# Mutating a minibinder against a Microvirga cold-shock protein

The target is a cold-shock protein from Microvirga.

Target sequence: MDHRFQIGQLVRPRETLLENTGIYEILRQLPSGPDGEPLYRIKAASGPVQRVVREADLLPASGSSRVAG

Starting binder: MNLKKKGSFSSKEAWETALEIIFAVALEELEREKGPVSKYSDEDIERVIRRNKDKFIKMLSKYVSKEEFLRHLDVLIEVVAAQIFSLQ

The two are predicted to dock like this:
Amino acid sequence: MDHRFQIGQLVRPRETLLENTGIYEILRQLPSGPDGEPLYRIKAASGPVQRVVREADLLPASGSSRVAG
Amino acid sequence: MNLKKKGSFSSKEAWETALEIIFAVALEELEREKGPVSKYSDEDIERVIRRNKDKFIKMLSKYVSKEEFLRHLDVLIEVVAAQIFSLQ
Repeated sequence: MDHRFQIGQLVRPRETLLENTGIYEILRQLPSGPDGEPLYRIKAASGPVQRVVREADLLPASGSSRVAG
Repeated sequence: MNLKKKGSFSSKEAWETALEIIFAVALEELEREKGPVSKYSDEDIERVIRRNKDKFIKMLSKYVSKEEFLRHLDVLIEVVAAQIFSLQ
């Protein structure tokens, strides 16, 4: 099973997570969780917060909402 | 899917209890040895948790077997480390 997100990539937690305000960076791709699911260690882009989350709990940040000019 | 589960760390209460115990012990020892969280590395946290492995196995024996604890130890270390660094 491949990890979908790369180290250094910006991600957002899915909207349903309680502490999902802001953007996080992938610090590590973890080898596997107890159920074999892909896991990540992530760090808030600003501040010290870190979490271990499942791949299914993450979305790409895709931060540029666009620029028209 | 109808998968059979072993009734150990599938309990959220057992998992959370393990994390609380490991966090408390590791943080106490790290504060004593290195002081503030800004001085810790991932390697420091892993080392402190692993050297207390037998203590954790005994403290958690009512919740999980030794084999199951060891099987999940790597993930427990990562979760505790993330929690410790979040204290900054």

Every structure and binding effect described here is computed, not measured.

## V79T

Binder Val79, in helix 3, rests against the target's strand residue Val52. Once V79T is in the sequence, predicted affinity is higher, and this becomes the working design. Thr79 keeps the same contact, so the contacts don't explain the gain. Threonine has much the same shape as valine, and its hydroxyl may suit a partly exposed spot.

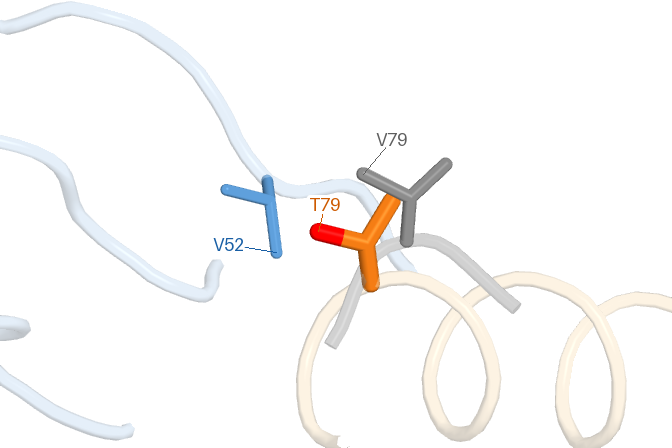
V79T beside target Val52, with the old side chain gray, the new one orange and target residues blue. Each close-up shows one of several predicted models, with close polar atoms joined by dashes; the text follows the consensus of the predictions, so the two can differ.

## A81K, A82D and S86A

In helix 3, Ala81 grazes target Arg41, Ala82 lies against target Gln50 and Arg51, and Ser86 hydrogen-bonds to the Gln50 backbone. Predicted binding is greatly diminished in this mutant, which has no reliable docked position. Lysine near an arginine, crowding at 82 and the missing hydroxyl could each contribute.

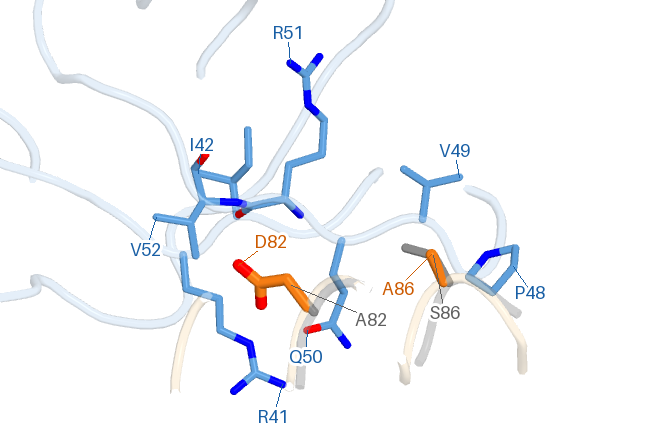
A82D and S86A overlaid on the earlier pose, near target Arg41, Gln50 and Arg51.

## E78H, A82L and S86D

Binder Glu78, also in helix 3, forms a salt bridge with target Arg41 and touches Arg28 and Leu30. It changes along with Ala82 and Ser86, the neighbors of target Gln50. The prediction for this set is strongly affinity-reducing. The binding mode becomes uncertain, and the trial can't separate the lost charge from the added bulk or the replaced serine.

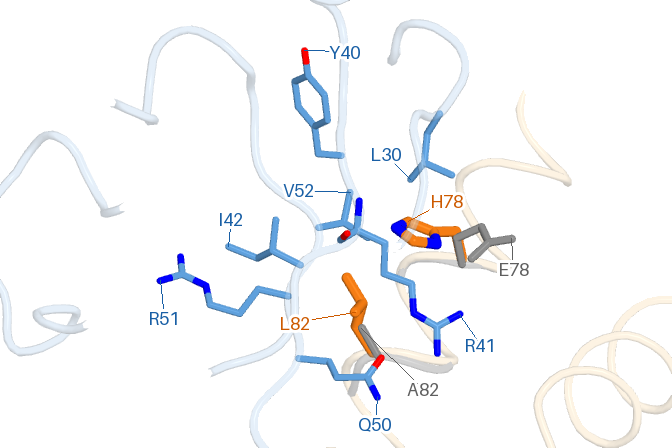
E78H and A82L on the earlier pose, with target Leu30, Arg41, Gln50 and Arg51.

## E78N

This time Glu78, partner of target Arg41, changes alone. E78N seems to diminish predicted affinity sharply, leaving no trustworthy pose. Asparagine is shorter and neutral, so the working design probably depends on the glutamate's charge or reach at this stage.

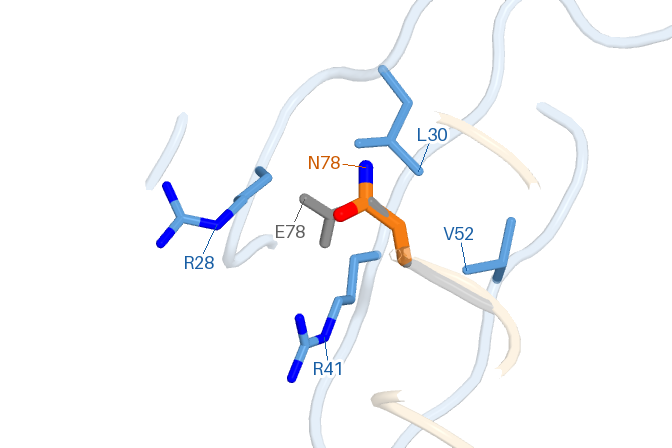
E78N superimposed on the earlier pose, near target Arg28, Leu30 and Arg41.

## A82Q

Binder Ala82 presents just a methyl group to target Gln50 and Arg51. A82Q renders the binder far less potent in the prediction, with no settled placement. The helix likely runs too close to the target strand to fit a glutamine.

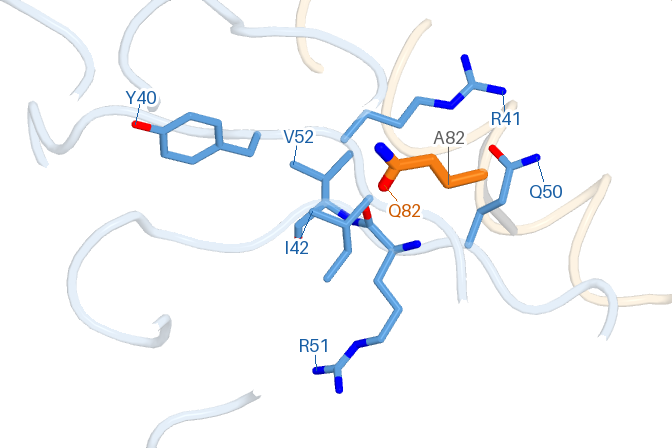
A82Q on the earlier pose, facing target Gln50, Arg51 and Val52.

## D42E

Binder Asp42, in helix 2, makes a salt bridge with target Arg41. With D42E in place, expected affinity is much lower and the docking is unreliable. The charge is unchanged, which suggests that the extra methylene puts the carboxylate in a poorer position.

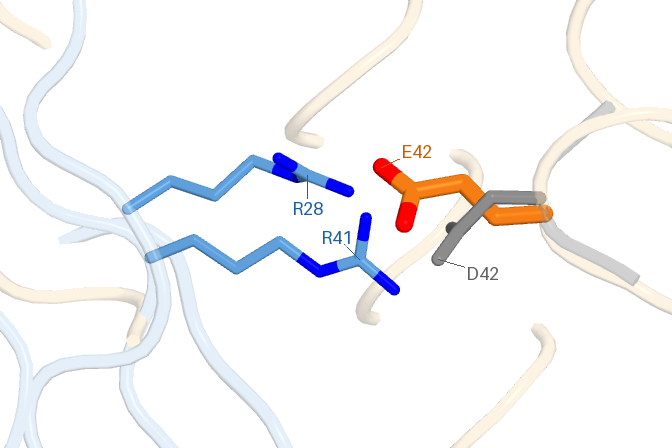
D42E overlaid on the earlier pose, beside target Arg28 and Arg41.

## A82I

Here Ala82, against target Gln50 and Arg51, becomes a larger hydrophobic residue. The mutant's modelled binding is severely diminished, and no dependable complex emerges. Since polar glutamine and nonpolar isoleucine fare alike, size is the likelier problem.

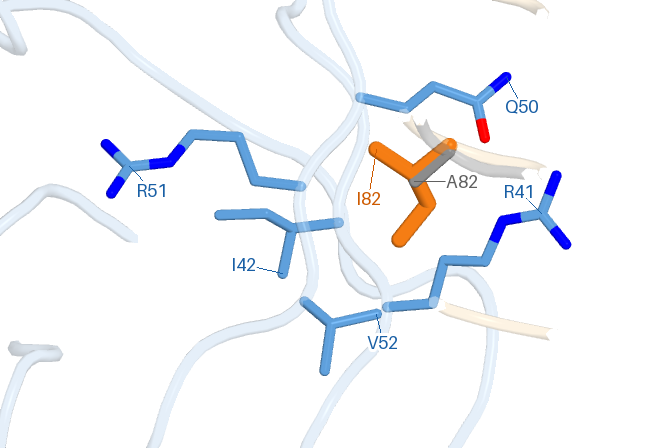
A82I on the earlier pose, next to target Gln50, Arg51 and Val52.

## V75I

Binder Val75, in helix 3, touches target Pro31 and Leu39. V75I comes out as affinity-reducing in the prediction. Ile75 keeps Leu39 but loses Pro31, and binder His72 loses its contact with target Gly33. The added carbon may nudge that target loop away from the helix.

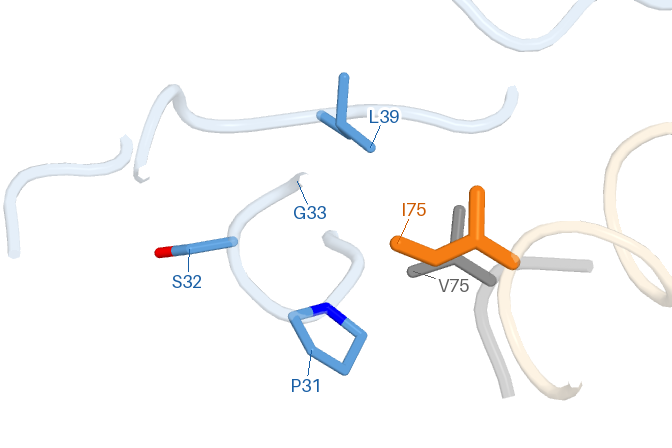
V75I with target Pro31, Ser32, Gly33 and Leu39.

## F85Y

Binder Phe85, late in helix 3, leans on target Gln50. F85Y appears to weaken predicted affinity. Tyr85 still meets Gln50, so the contacts offer no clear explanation. Possibly the hydroxyl gives up water without finding a partner.

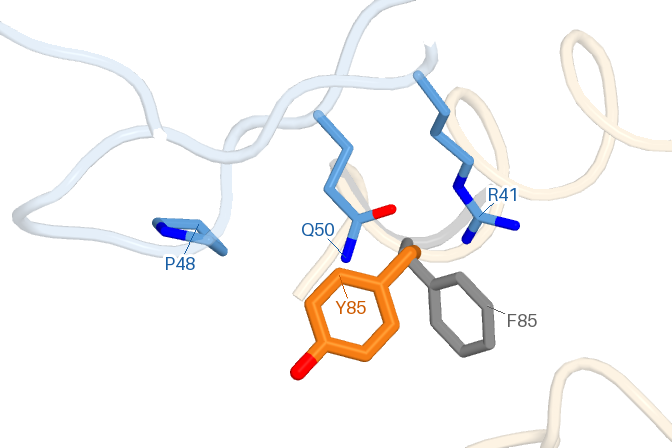
F85Y among target Arg41, Pro48 and Gln50.

## A81L

Binder Ala81 only brushes target Arg41. A81L makes the binder much less potent by prediction, and its position on the target is uncertain. Leucine may intrude on the space Arg41 needs to pair with binder Asp42 and Glu78.

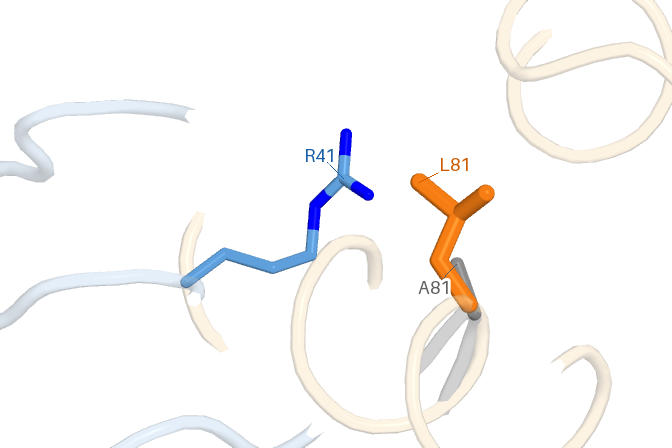
A81L beside target Arg41.

## A81Y

The same alanine at the edge of target Arg41 now becomes aromatic. Once A81Y is in, computed affinity is far lower, again without a credible pose. Tyrosine can stack against arginine, but the results with both leucine and tyrosine suggest there is little room here.

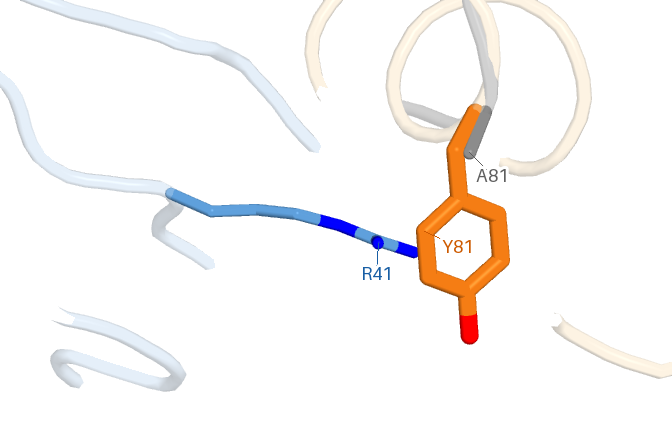
A81Y superimposed on the earlier pose, beside target Arg41.

## E78A

This mutation trims Glu78, which reaches target Arg28, Leu30 and Arg41, to a methyl group. Predicted binding is greatly diminished, and the binder has no clear placement. Alanine offers the arginines neither charge nor side-chain hydrogen bonds, which probably accounts for the loss.

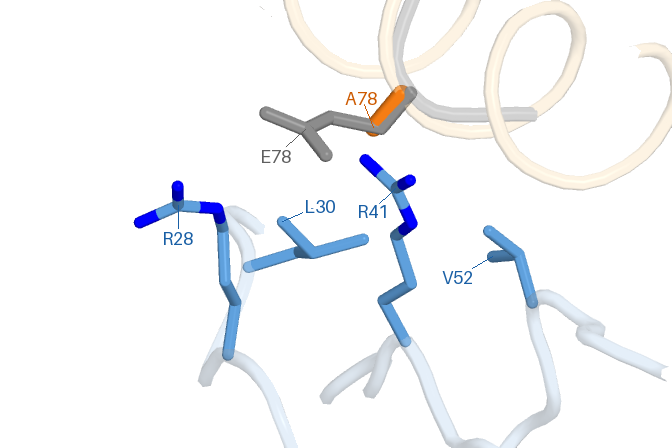
E78A on the earlier pose, with target Arg28, Leu30 and Arg41.

## E78Y, A82E and S86T

These replace the binder's Glu78 bridge to target Arg41, the Ala82 contact with Gln50 and Arg51, and the Ser86 bond to the Gln50 backbone. The set is predicted to be strongly affinity-reducing, with no reliable binding mode. Threonine keeps a hydroxyl, but its own effect is hidden by changes at two positions already shown to be sensitive.

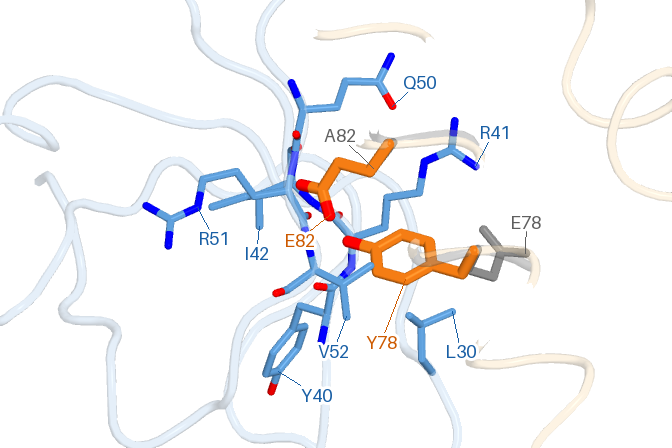
E78Y and A82E overlaid on the earlier pose, near target Leu30, Arg41, Gln50 and Arg51.

## F85H

Phe85, the binder's ring against target Gln50, becomes a smaller, more polar ring. F85H seems to cut predicted affinity sharply, and the pose is no longer dependable. Taken with the tyrosine result, this suggests a preference for a fully nonpolar ring.

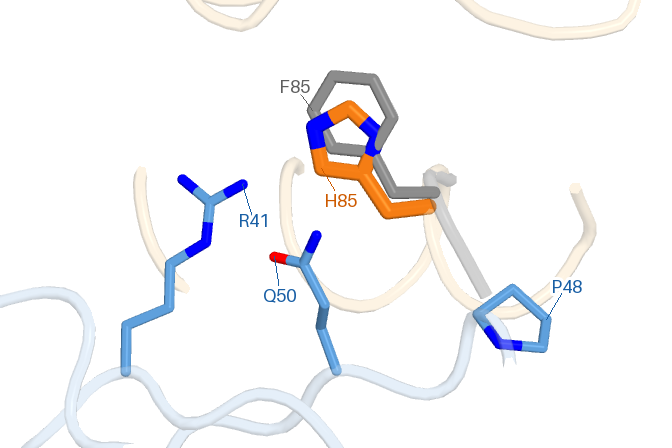
F85H on the earlier pose, with target Arg41, Pro48 and Gln50.

## H72Y

Binder His72, in helix 3, lies against Gly33 and Pro34 in a target loop. H72Y renders the binder far more potent in the prediction and joins V79T in the working design. Tyr72 touches the same residues. Its broader ring probably covers them better, since proline stacks well with aromatics and glycine leaves the backbone accessible.

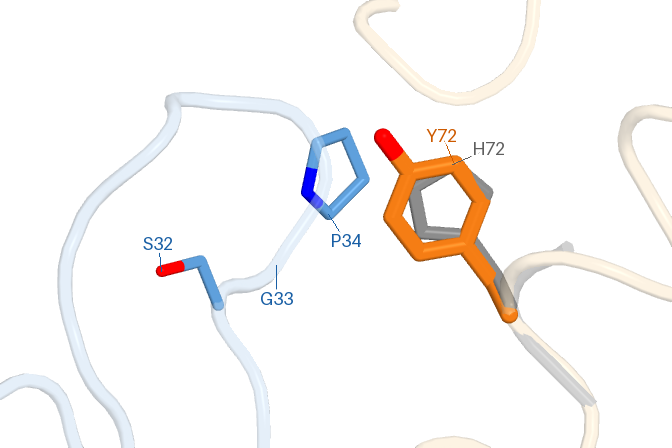
H72Y against target Ser32, Gly33 and Pro34.

## A82M, F85Y and Q88L

Binder Ala82 meets target Gln50 and Arg51, Phe85 meets Gln50, and the terminal Gln88 just reaches Pro48. With all three mutated, expected affinity is much lower and no convincing pose remains. F85Y was unfavorable alone, and methionine likely crowds position 82. The effect of Q88L is unresolved.

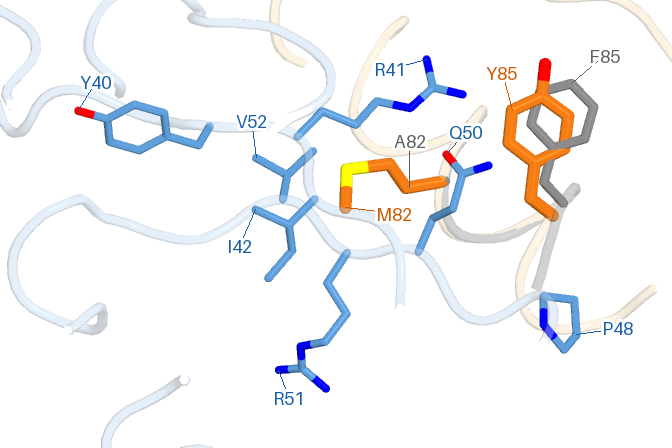
A82M and F85Y superimposed on the earlier pose, near target Pro48, Gln50 and Arg51.

## S10Y, D42S and Y72H

Binder loop residue Ser10 skims target Pro34, Asp42 pairs with Arg41, and Tyr72 covers Gly33 and Pro34. This mutant's modelled binding is severely diminished, and its docking is uncertain. Y72H undoes a large gain, but earlier designs docked with histidine there, so the lost salt bridge or the bulkier residue 10 probably contributes too.

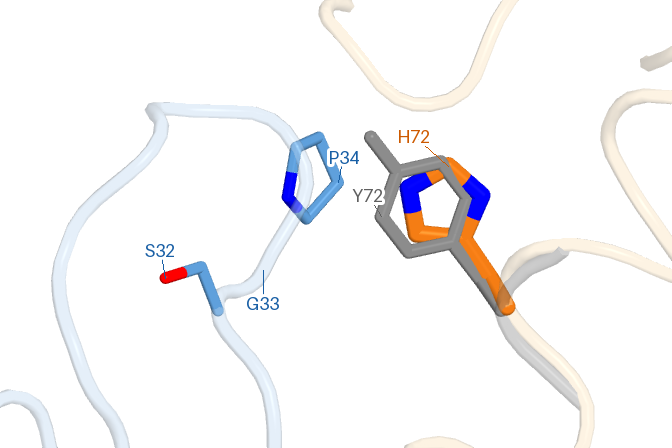
Y72H on the earlier pose, with target Ser32, Gly33 and Pro34.

## K6R, D74E and E78N

Binder Lys6, in a loop, and Asp74, in helix 3, have no consistent target contact. Glu78 now forms salt bridges with both target Arg28 and Arg41 and touches Leu30. The combination is predicted to be affinity-enhancing and becomes the working design.

Arg6 still has no regular partner on the target, while the longer Glu74 reaches Pro31. Asn78 hydrogen-bonds to both arginines and stays against Leu30. E78N alone was very unfavorable earlier, so context evidently matters. Tyr72 or Glu74 may steady the complex enough for neutral hydrogen bonds to serve, but none of these three mutations can be credited individually.

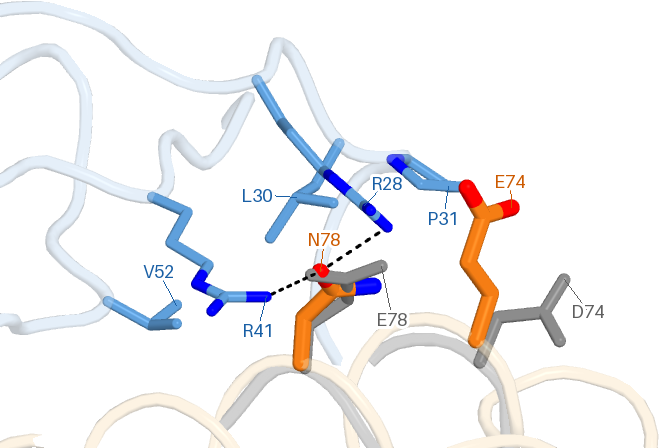
E78N and D74E with target Arg28, Leu30, Pro31 and Arg41.

## The resulting design

The best design overall carries K6R, H72Y, D74E, E78N and V79T. Its predicted binding is far better than that of the starting binder, and its interface is modelled with confidence.

Final sequence: MNLKKRGSFSSKEAWETALEIIFAVALEELEREKGPVSKYSDEDIERVIRRNKDKFIKMLSKYVSKEEFLRYLEVLINTVAAQIFSLQ

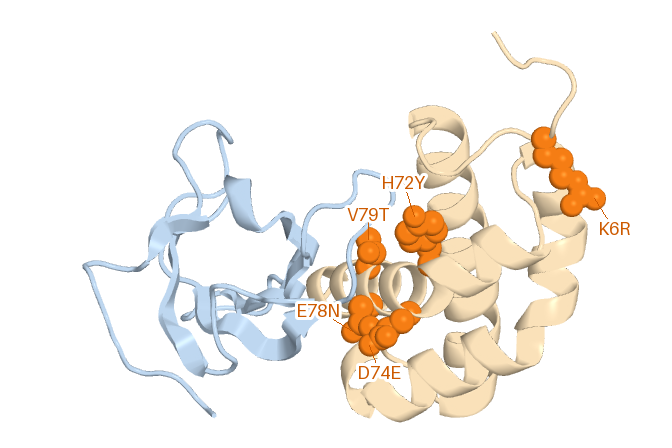
The whole final complex, with the target pale blue, the binder pale orange and side chains that differ from the start as orange spheres.

## What this target wants from a binder

The predictions favor a binder that lays helix 3 close along the target's strands and covers the Pro31 to Pro34 loop. Tyrosine at binder position 72 is the largest single gain. Binder Phe9 and Trp15 also touch target Pro34 in the final model, and Glu74 touches Pro31.

Target Arg28 and Arg41 call for well-placed polar partners. Aspartate is favored over glutamate at binder position 42. Position 78 takes glutamate, or asparagine in the company of Arg6, Tyr72 and Glu74, while alanine is strongly disfavored where tested.

Elsewhere the predictions favor valine at 75 against target Leu39, threonine at 79 against Val52, and phenylalanine at 85 against Gln50. Binder Ser86 hydrogen-bonds to the Gln50 backbone and looks worth keeping, though it is never mutated alone. They disfavor extra bulk at 75, more polar rings at 85 and, most consistently, anything tried that is larger than alanine at 81 or 82.